The target was SufU, a zinc-dependent sulfurtransferase involved in bacterial iron-sulfur cluster assembly.

Target sequence: MSLYESEAYEYLLDHYENPRNYGTLEDADISYEEGNPSCGDVIRIDVRTQEGRIADIRFSGKGCVISQASASILTELVKGKTLEEVKQMTKDDVLQALGIPISAMRLKCALLGLKVLKAGLYGIHRWPDEE

Starting 65-residue minibinder: NKEEEMERAKEKVREEIEKLEEELEKKKDVFKKLGLEKEYEEAKIAIGDMYLQKEAAVIKYFKNQ

Folding the sequences together gives this model.
């Protein structure tokens, strides 16, 4: 069976081609943007909260397929969650949702969205893979 | 048309990746006999990354047309 027939690879490419929750929120409670200077990836995340939950979320930016697809998947994972649930998310939650093995070279691409989200919501600027 | 051209380009990427997968698969038993199973799995991951990058490049090119 070829890699391109794998559901996991097709899932990522779909999120790259048709990103979910793409754009900005003018009425966001939190907006934060960060780049990965070594590869030119840039992710911005806007969040509106209500009653301690993620009520709406958008991402925008540019970069490699992995960073963009991961950010798209992340917005779907966190919509409706409590802020505490999002604070407790780890790199493993994101990597599991991607569904393919991620090389060491691509790890920061995969985690940039989570890093931006946590920095914007909680002021946590550590990369998720450092914990 | 543009959609047909994009699908042809994607098919060419898939054909290229299939050849790389086939060549790597032919070496699976050699990797195993040499105790290099980790390196074999790393090569599979590298082919997967190459597929993603090449397919994404096709998508990006046709979106910018």
């Amino acid at each position: 069976m070829s890699l391109y027939e794998s559901e996991a690879y097709e899932y990522l490419l779909d999120h790259y081609e048709n990103p979910r929750n793409y754009g900005t929120l003018e009425d966001a409670d939190i907006s934060y943007e960060e780049g990965n200077p070594s590869c030119g990836d840039v992710i911005r995340i806007d969040v509106r909260t209500q009653e301690g939950r993620i009520a709406d979320i958008r991402f925008s930016g540019k970069g490699c397929v992995i960073s963009q697809a991961s950010a798209s998947i992340l917005t779907e994972l966190v919509k409706g969650k409590t802020l505490e649930e999002v604070k407790q998310m780890t790199k493993d939650d994101v990597l599991q949702a991607l569904g393919i093995p991620i090389s060491a070279m691509r790890l920061k691409c995969a985690l940039l969205g989570l890093k931006v989200l946590k920095a914007g919501l909680y002021g946590i600027h550590r990369w998720p893979d450092e914990e | 048309n543009k959609e047909e051209e994009m699908e042809r380009a994607k098919e060419k990427v898939r054909e290229e990746i299939e050849k790389l997968e086939e060549e790597l698969e032919k070496k699976k038993d050699v990797f195993k006999k040499l105790g290099l199973e980790k390196e074999y799995e790393e090569a599979k991951i590298a082919i997967g990354d190459m597929y993603l990058q090449k397919e994404a490049a096709v998508i990006k090119y046709f979106k910018n047309q």

The site spanned the target's N-terminal stretch from Met1 to Pro19, helical Val65, Ile66 and Arg106, and a loop carrying Ile100, Pro101 and Ser103. All structures and binding effects here were calculated, not observed experimentally. Each mutant altered the binder and was compared with its parent, the best design up to that point.

## I59K and K63E

This pair was predicted to be strongly deleterious. On the binder's second helix, Ile59 had rested against target Tyr16 and Glu17, while Lys63 touched Glu17 and hydrogen-bonded to its backbone. The mutant had no reliable docking arrangement. Lost hydrophobic contact or a new negative charge beside Glu17 could each have contributed.

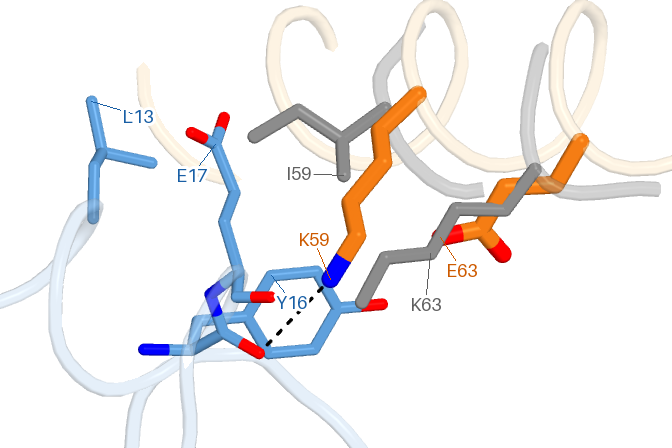
I59K and K63E near target Leu13, Tyr16 and Glu17, with old side chains gray, new ones orange and target residues blue. The close-ups each come from a single predicted structure, whose polar contacts are dashed; the text follows the consensus of the predictions, so the two can differ.

## L52M and Q53K

Predicted affinity fell sharply with L52M and Q53K. Binder Leu52 had nestled among target Tyr9, Leu13 and Ile66, while Gln53 grazed residues including Arg106. No convincing complex emerged. Flexible methionine may have filled the hydrophobic patch less well, or lysine may have been repelled by Arg106.

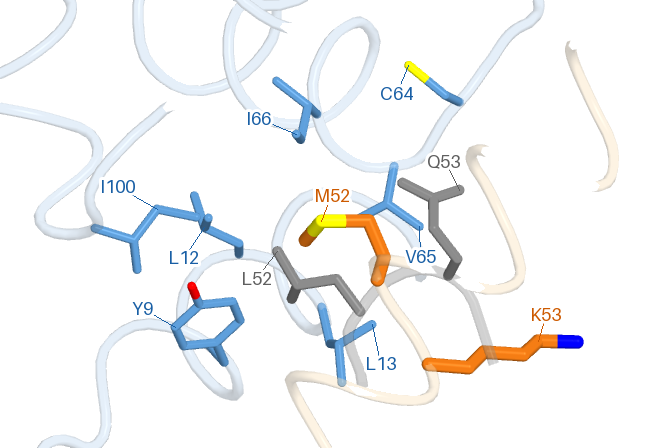
L52M and Q53K with target Tyr9, Leu13, Ile66 and their neighbors.

## E18R and D49V

The double mutant was predicted to bind worse. On the first helix, Arg18 kept the hydrogen bond Glu18 had made to target Tyr4. Val49 still touched target Arg106 but could not reproduce the aspartate's salt bridge, a plausible cost. Elsewhere, binder Leu52 lost target Ile66 and binder Tyr51 gained target Leu3.

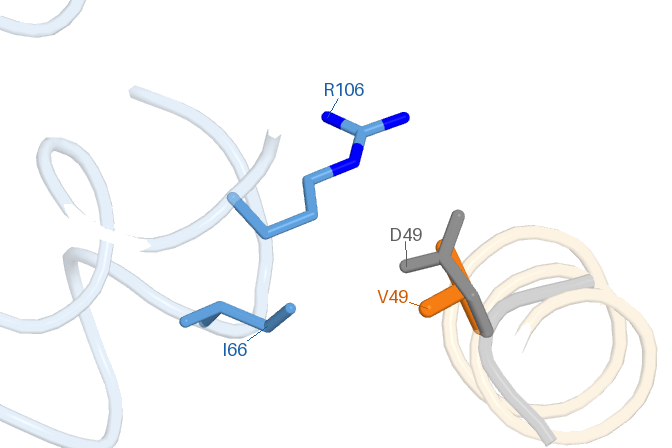
D49V beside target Ile66 and Arg106.

## G48K and M50L

Together these changes were predicted to diminish binding greatly. Binder Gly48 had skimmed target Leu3 and Tyr9, whereas Met50 had no consistent target contact. The mutant could not be placed with confidence. A lysine replacing glycine so near the target may have lacked room.

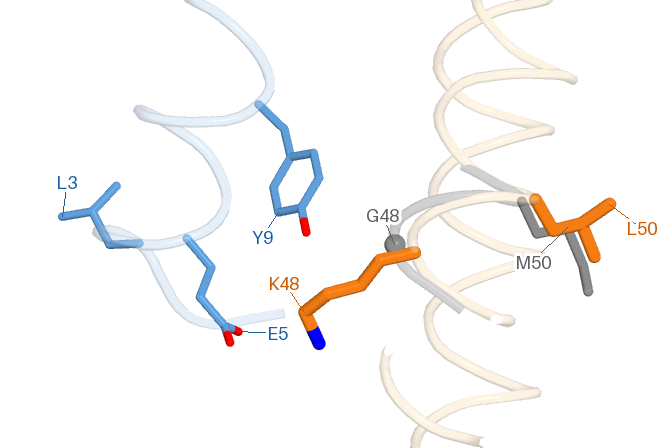
G48K and M50L with target Leu3, Glu5 and Tyr9.

## I47G and I59E

This mutant was predicted to bind far worse. Binder Ile47 had covered target Leu3, and Ile59 had met target Tyr16 and Glu17. There was no trustworthy new pose to inspect, but glycine removed one hydrophobic side chain and glutamate replaced the other with an acid near Glu17.

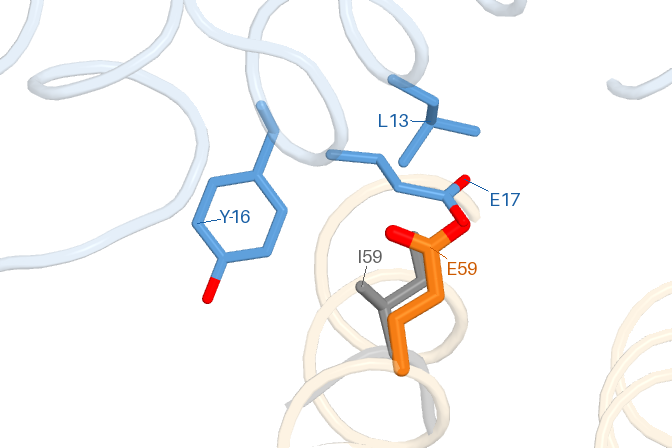
I59E, overlaid on the parent's pose, near target Leu13, Tyr16 and Glu17.

## E18K

E18K was predicted to be beneficial and became the parent. Binder Glu18 had hydrogen-bonded to target Tyr4, which Lys18 only brushed, so the contacts did not explain the gain. Swapping negative charge for positive may have suited the target's acidic N-terminal region.

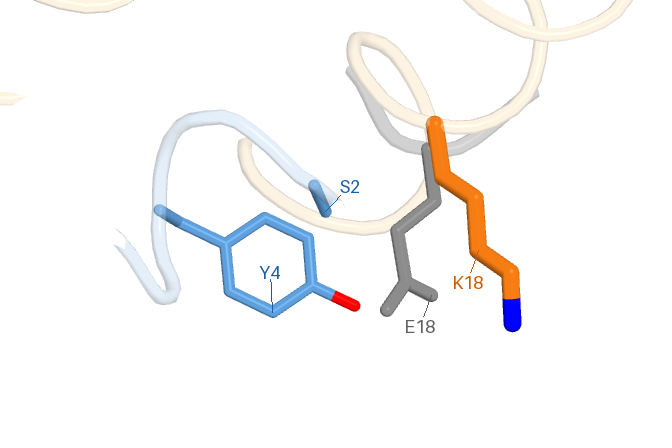
E18K beside target Ser2 and Tyr4.

## K18F and I47L

Predicted affinity dropped with this pair. Binder Phe18 lay against target Tyr4 more fully than lysine had, but Leu47 scarcely reached target Leu3, which picked up binder Tyr51. Either the lost positive charge or leucine's different branching might have outweighed the added aromatic contact.

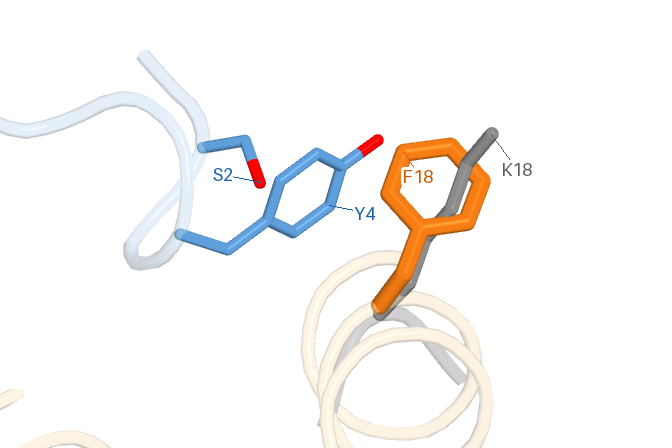
K18F beside target Ser2 and Tyr4.

## L52Y and Q53V

These changes were predicted to be highly deleterious. In this parent, binder Leu52 contacted target Tyr9, Leu12, Leu13 and Ile66, and Gln53 leaned on target Arg106. The mutant's placement was uncertain. Tyrosine may have been too large for the leucine's niche, and valine, a poorer helix former, offered Arg106 nothing polar.

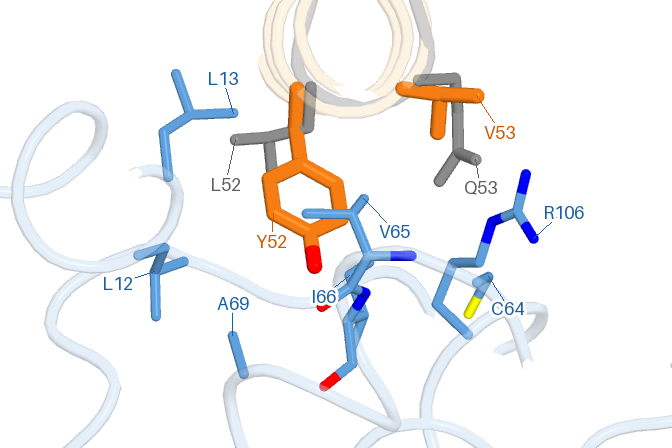
L52Y and Q53V, overlaid on the parent's pose, near target Leu12, Leu13, Ile66 and Arg106.

## E23R and Y40L

The combination was predicted to boost binding and was carried forward. Neither position 23 on the binder's first helix nor position 40 on its second had a persistent target contact, before or after. The effect was presumably indirect, perhaps through overall charge or the fit between the helices.

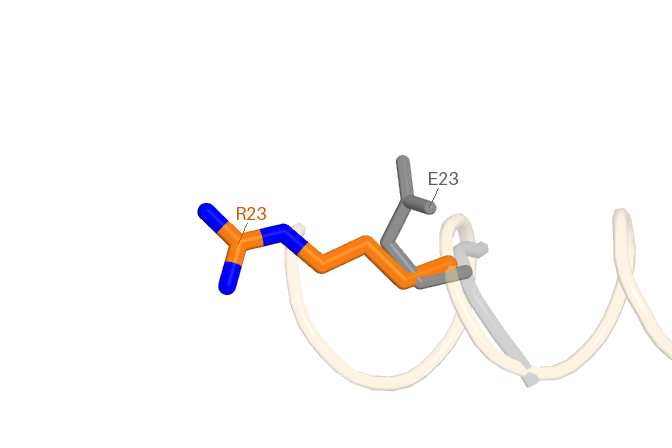
E23R, with no target residue close enough to be drawn.

## G48S and L52P

Predicted affinity plunged for this mutant, and no dependable pose remained. Serine added bulk where binder Gly48 had approached target Leu3 and Tyr9. Proline replaced Leu52, which had touched four hydrophobic target residues. Lacking a backbone NH, it could also have distorted the binding helix.

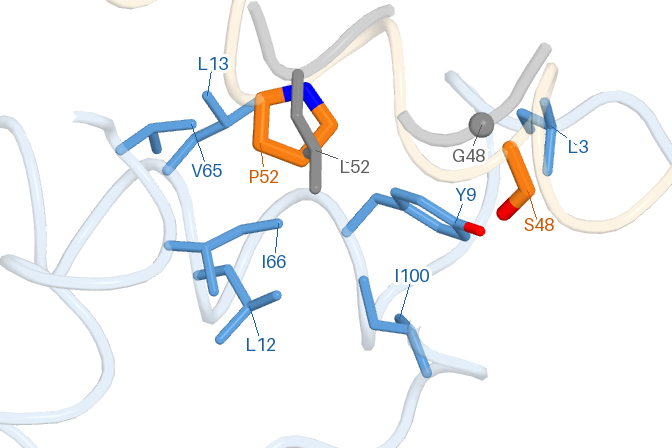
G48S and L52P, overlaid on the parent's pose, near target Leu3, Tyr9, Leu13 and Ile66.

## Y51F

Y51F was predicted to be neutral, so the parent stayed. Binder Phe51 retained the ring contacts with target Tyr4, Tyr9 and Leu13 but lost the tyrosine's hydrogen bond to target Glu10. Binder Leu52 also slipped off target Leu12. The hydroxyl appeared dispensable.

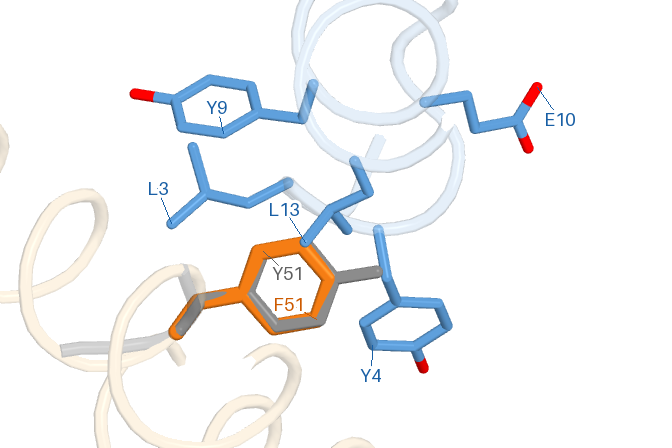
Y51F among target Tyr4, Tyr9, Glu10 and Leu13.

## Y51W and E55A

This mutant was predicted to bind about as well as the parent and was not kept. Binder Trp51 met target Tyr4, Tyr9 and Leu13 without the tyrosine's bond to Glu10. Ala55 touched target Leu13 as Glu55 had. A larger ring seemed to fit, though the two changes could have offset each other.

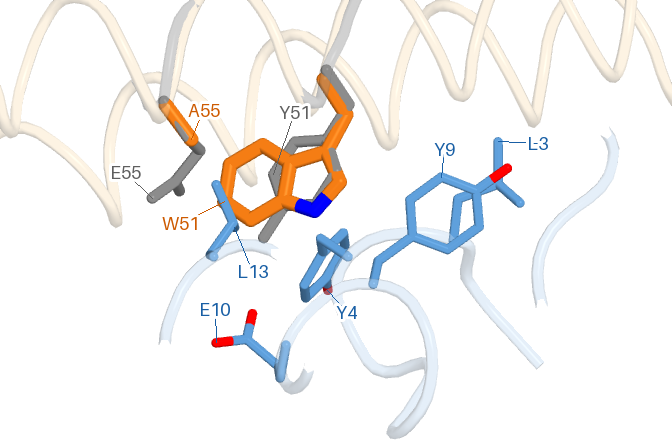
Y51W and E55A with target Tyr4, Tyr9, Glu10 and Leu13.

## I45T

On its own, I45T was predicted to diminish binding severely. Binder Ile45 had pressed against Pro101 and Ser103 in the target's loop, and the mutant yielded no credible complex. Threonine is also beta-branched but smaller and more polar, suggesting that this spot needed nonpolar bulk.

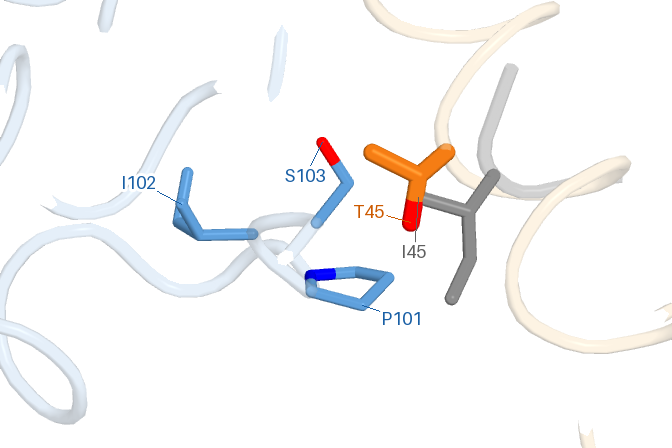
I45T beside target Pro101, Ile102 and Ser103.

## M50L and A56G

This mutant was predicted to bind better and became the parent. Binder position 50 still had no regular target contact. Ala56 had sat against target Tyr16 and Val65, which Gly56 only grazed, along with Leu13. Binder Leu52 gained target Val65 and lost Leu12, while Asp49 exchanged its contact and salt bridge with target Arg106 for a hydrogen bond to Ser103.

Removing the methyl may have let the helix settle differently, but neither change was tested alone. The presence of M50L here did make G48K the likelier cause of their earlier joint loss.

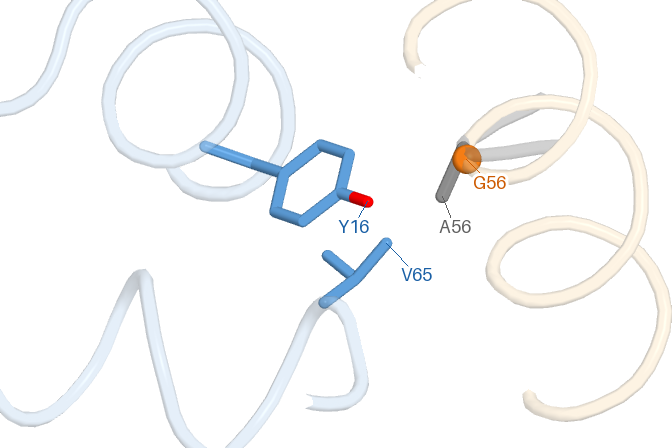
A56G beside target Tyr16 and Val65.

## I47V and G48F

Predicted affinity fell steeply with these changes. Binder Phe48 made contact with target Tyr9, which glycine had only skimmed, but the shorter Val47 lost isoleucine's hold on target Leu3. The ring may have propped the helix away from the surface, or the missing Leu3 contact may have been costly.

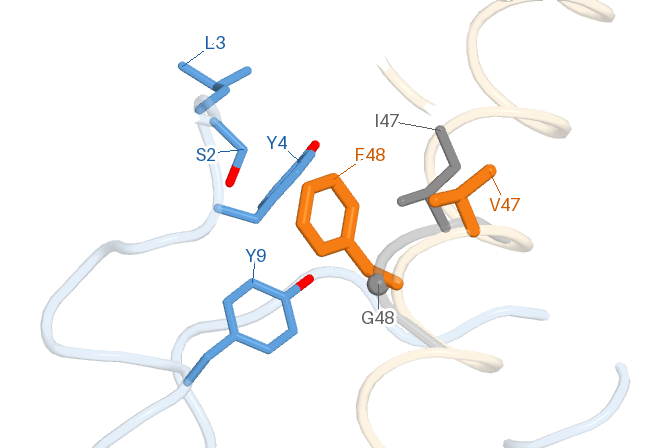
I47V and G48F with target Ser2, Leu3, Tyr4 and Tyr9.

## A43L

A43L was predicted to be neutral and was not retained. Neither alanine nor leucine at this second-helix position engaged the target consistently, so the extra bulk apparently had little to act on.

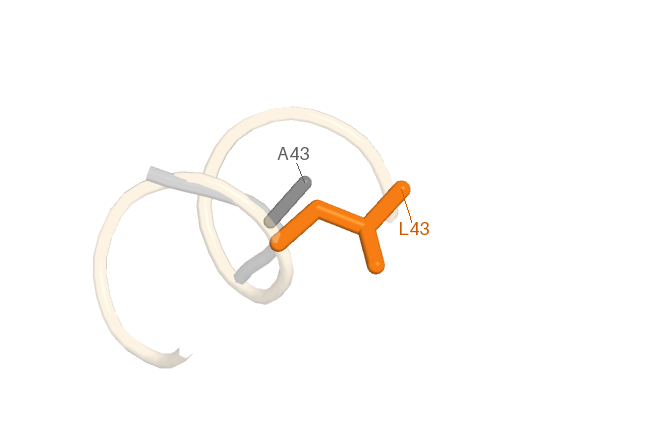
A43L, with no target residue close enough to be drawn.

## The resulting design

The best design carried E18K, E23R, Y40L, M50L and A56G. It had a confidently modelled interface and was predicted to bind far better than the starting binder.

Final sequence: NKEEEMERAKEKVREEIKKLEERLEKKKDVFKKLGLEKELEEAKIAIGDLYLQKEGAVIKYFKNQ

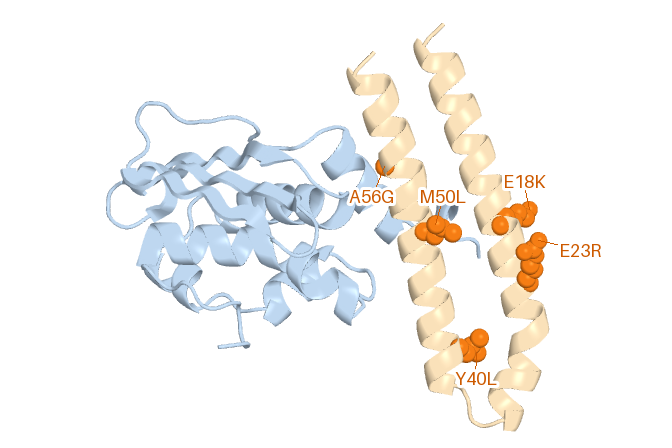
The final complex, with the target pale blue, the binder pale orange and side chains differing from the start as orange spheres.

The predictions favored a hydrophobic face on the binder's second helix: Ile45 against target Pro101 and Ser103, Ile47 on Leu3, Leu52 among Tyr9, Leu13, Val65 and Ile66, and Ile59 by Tyr16 and Glu17. Binder position 51 accepted all three aromatic rings tried against target Tyr4, Tyr9 and Leu13. Small residues seemed to suit binder positions 48 and 56.

Around that face, binder Lys10 and Lys63 met target Glu17, Arg14 lay on Tyr4, Glu21 hydrogen-bonded to Ser2 and the Leu3 backbone, and Asp49 bonded to Ser103. Lysine was preferred over glutamate at binder position 18.

The clearest thing to avoid, by these predictions, was threonine at binder position 45. Every mutant replacing binder Ile47, Gly48, Leu52 or Ile59 also fared worse, though always with a second change present. The calculations thus favored preserving those residues, keeping new acids away from target Glu17, and seeking gains around the hydrophobic face.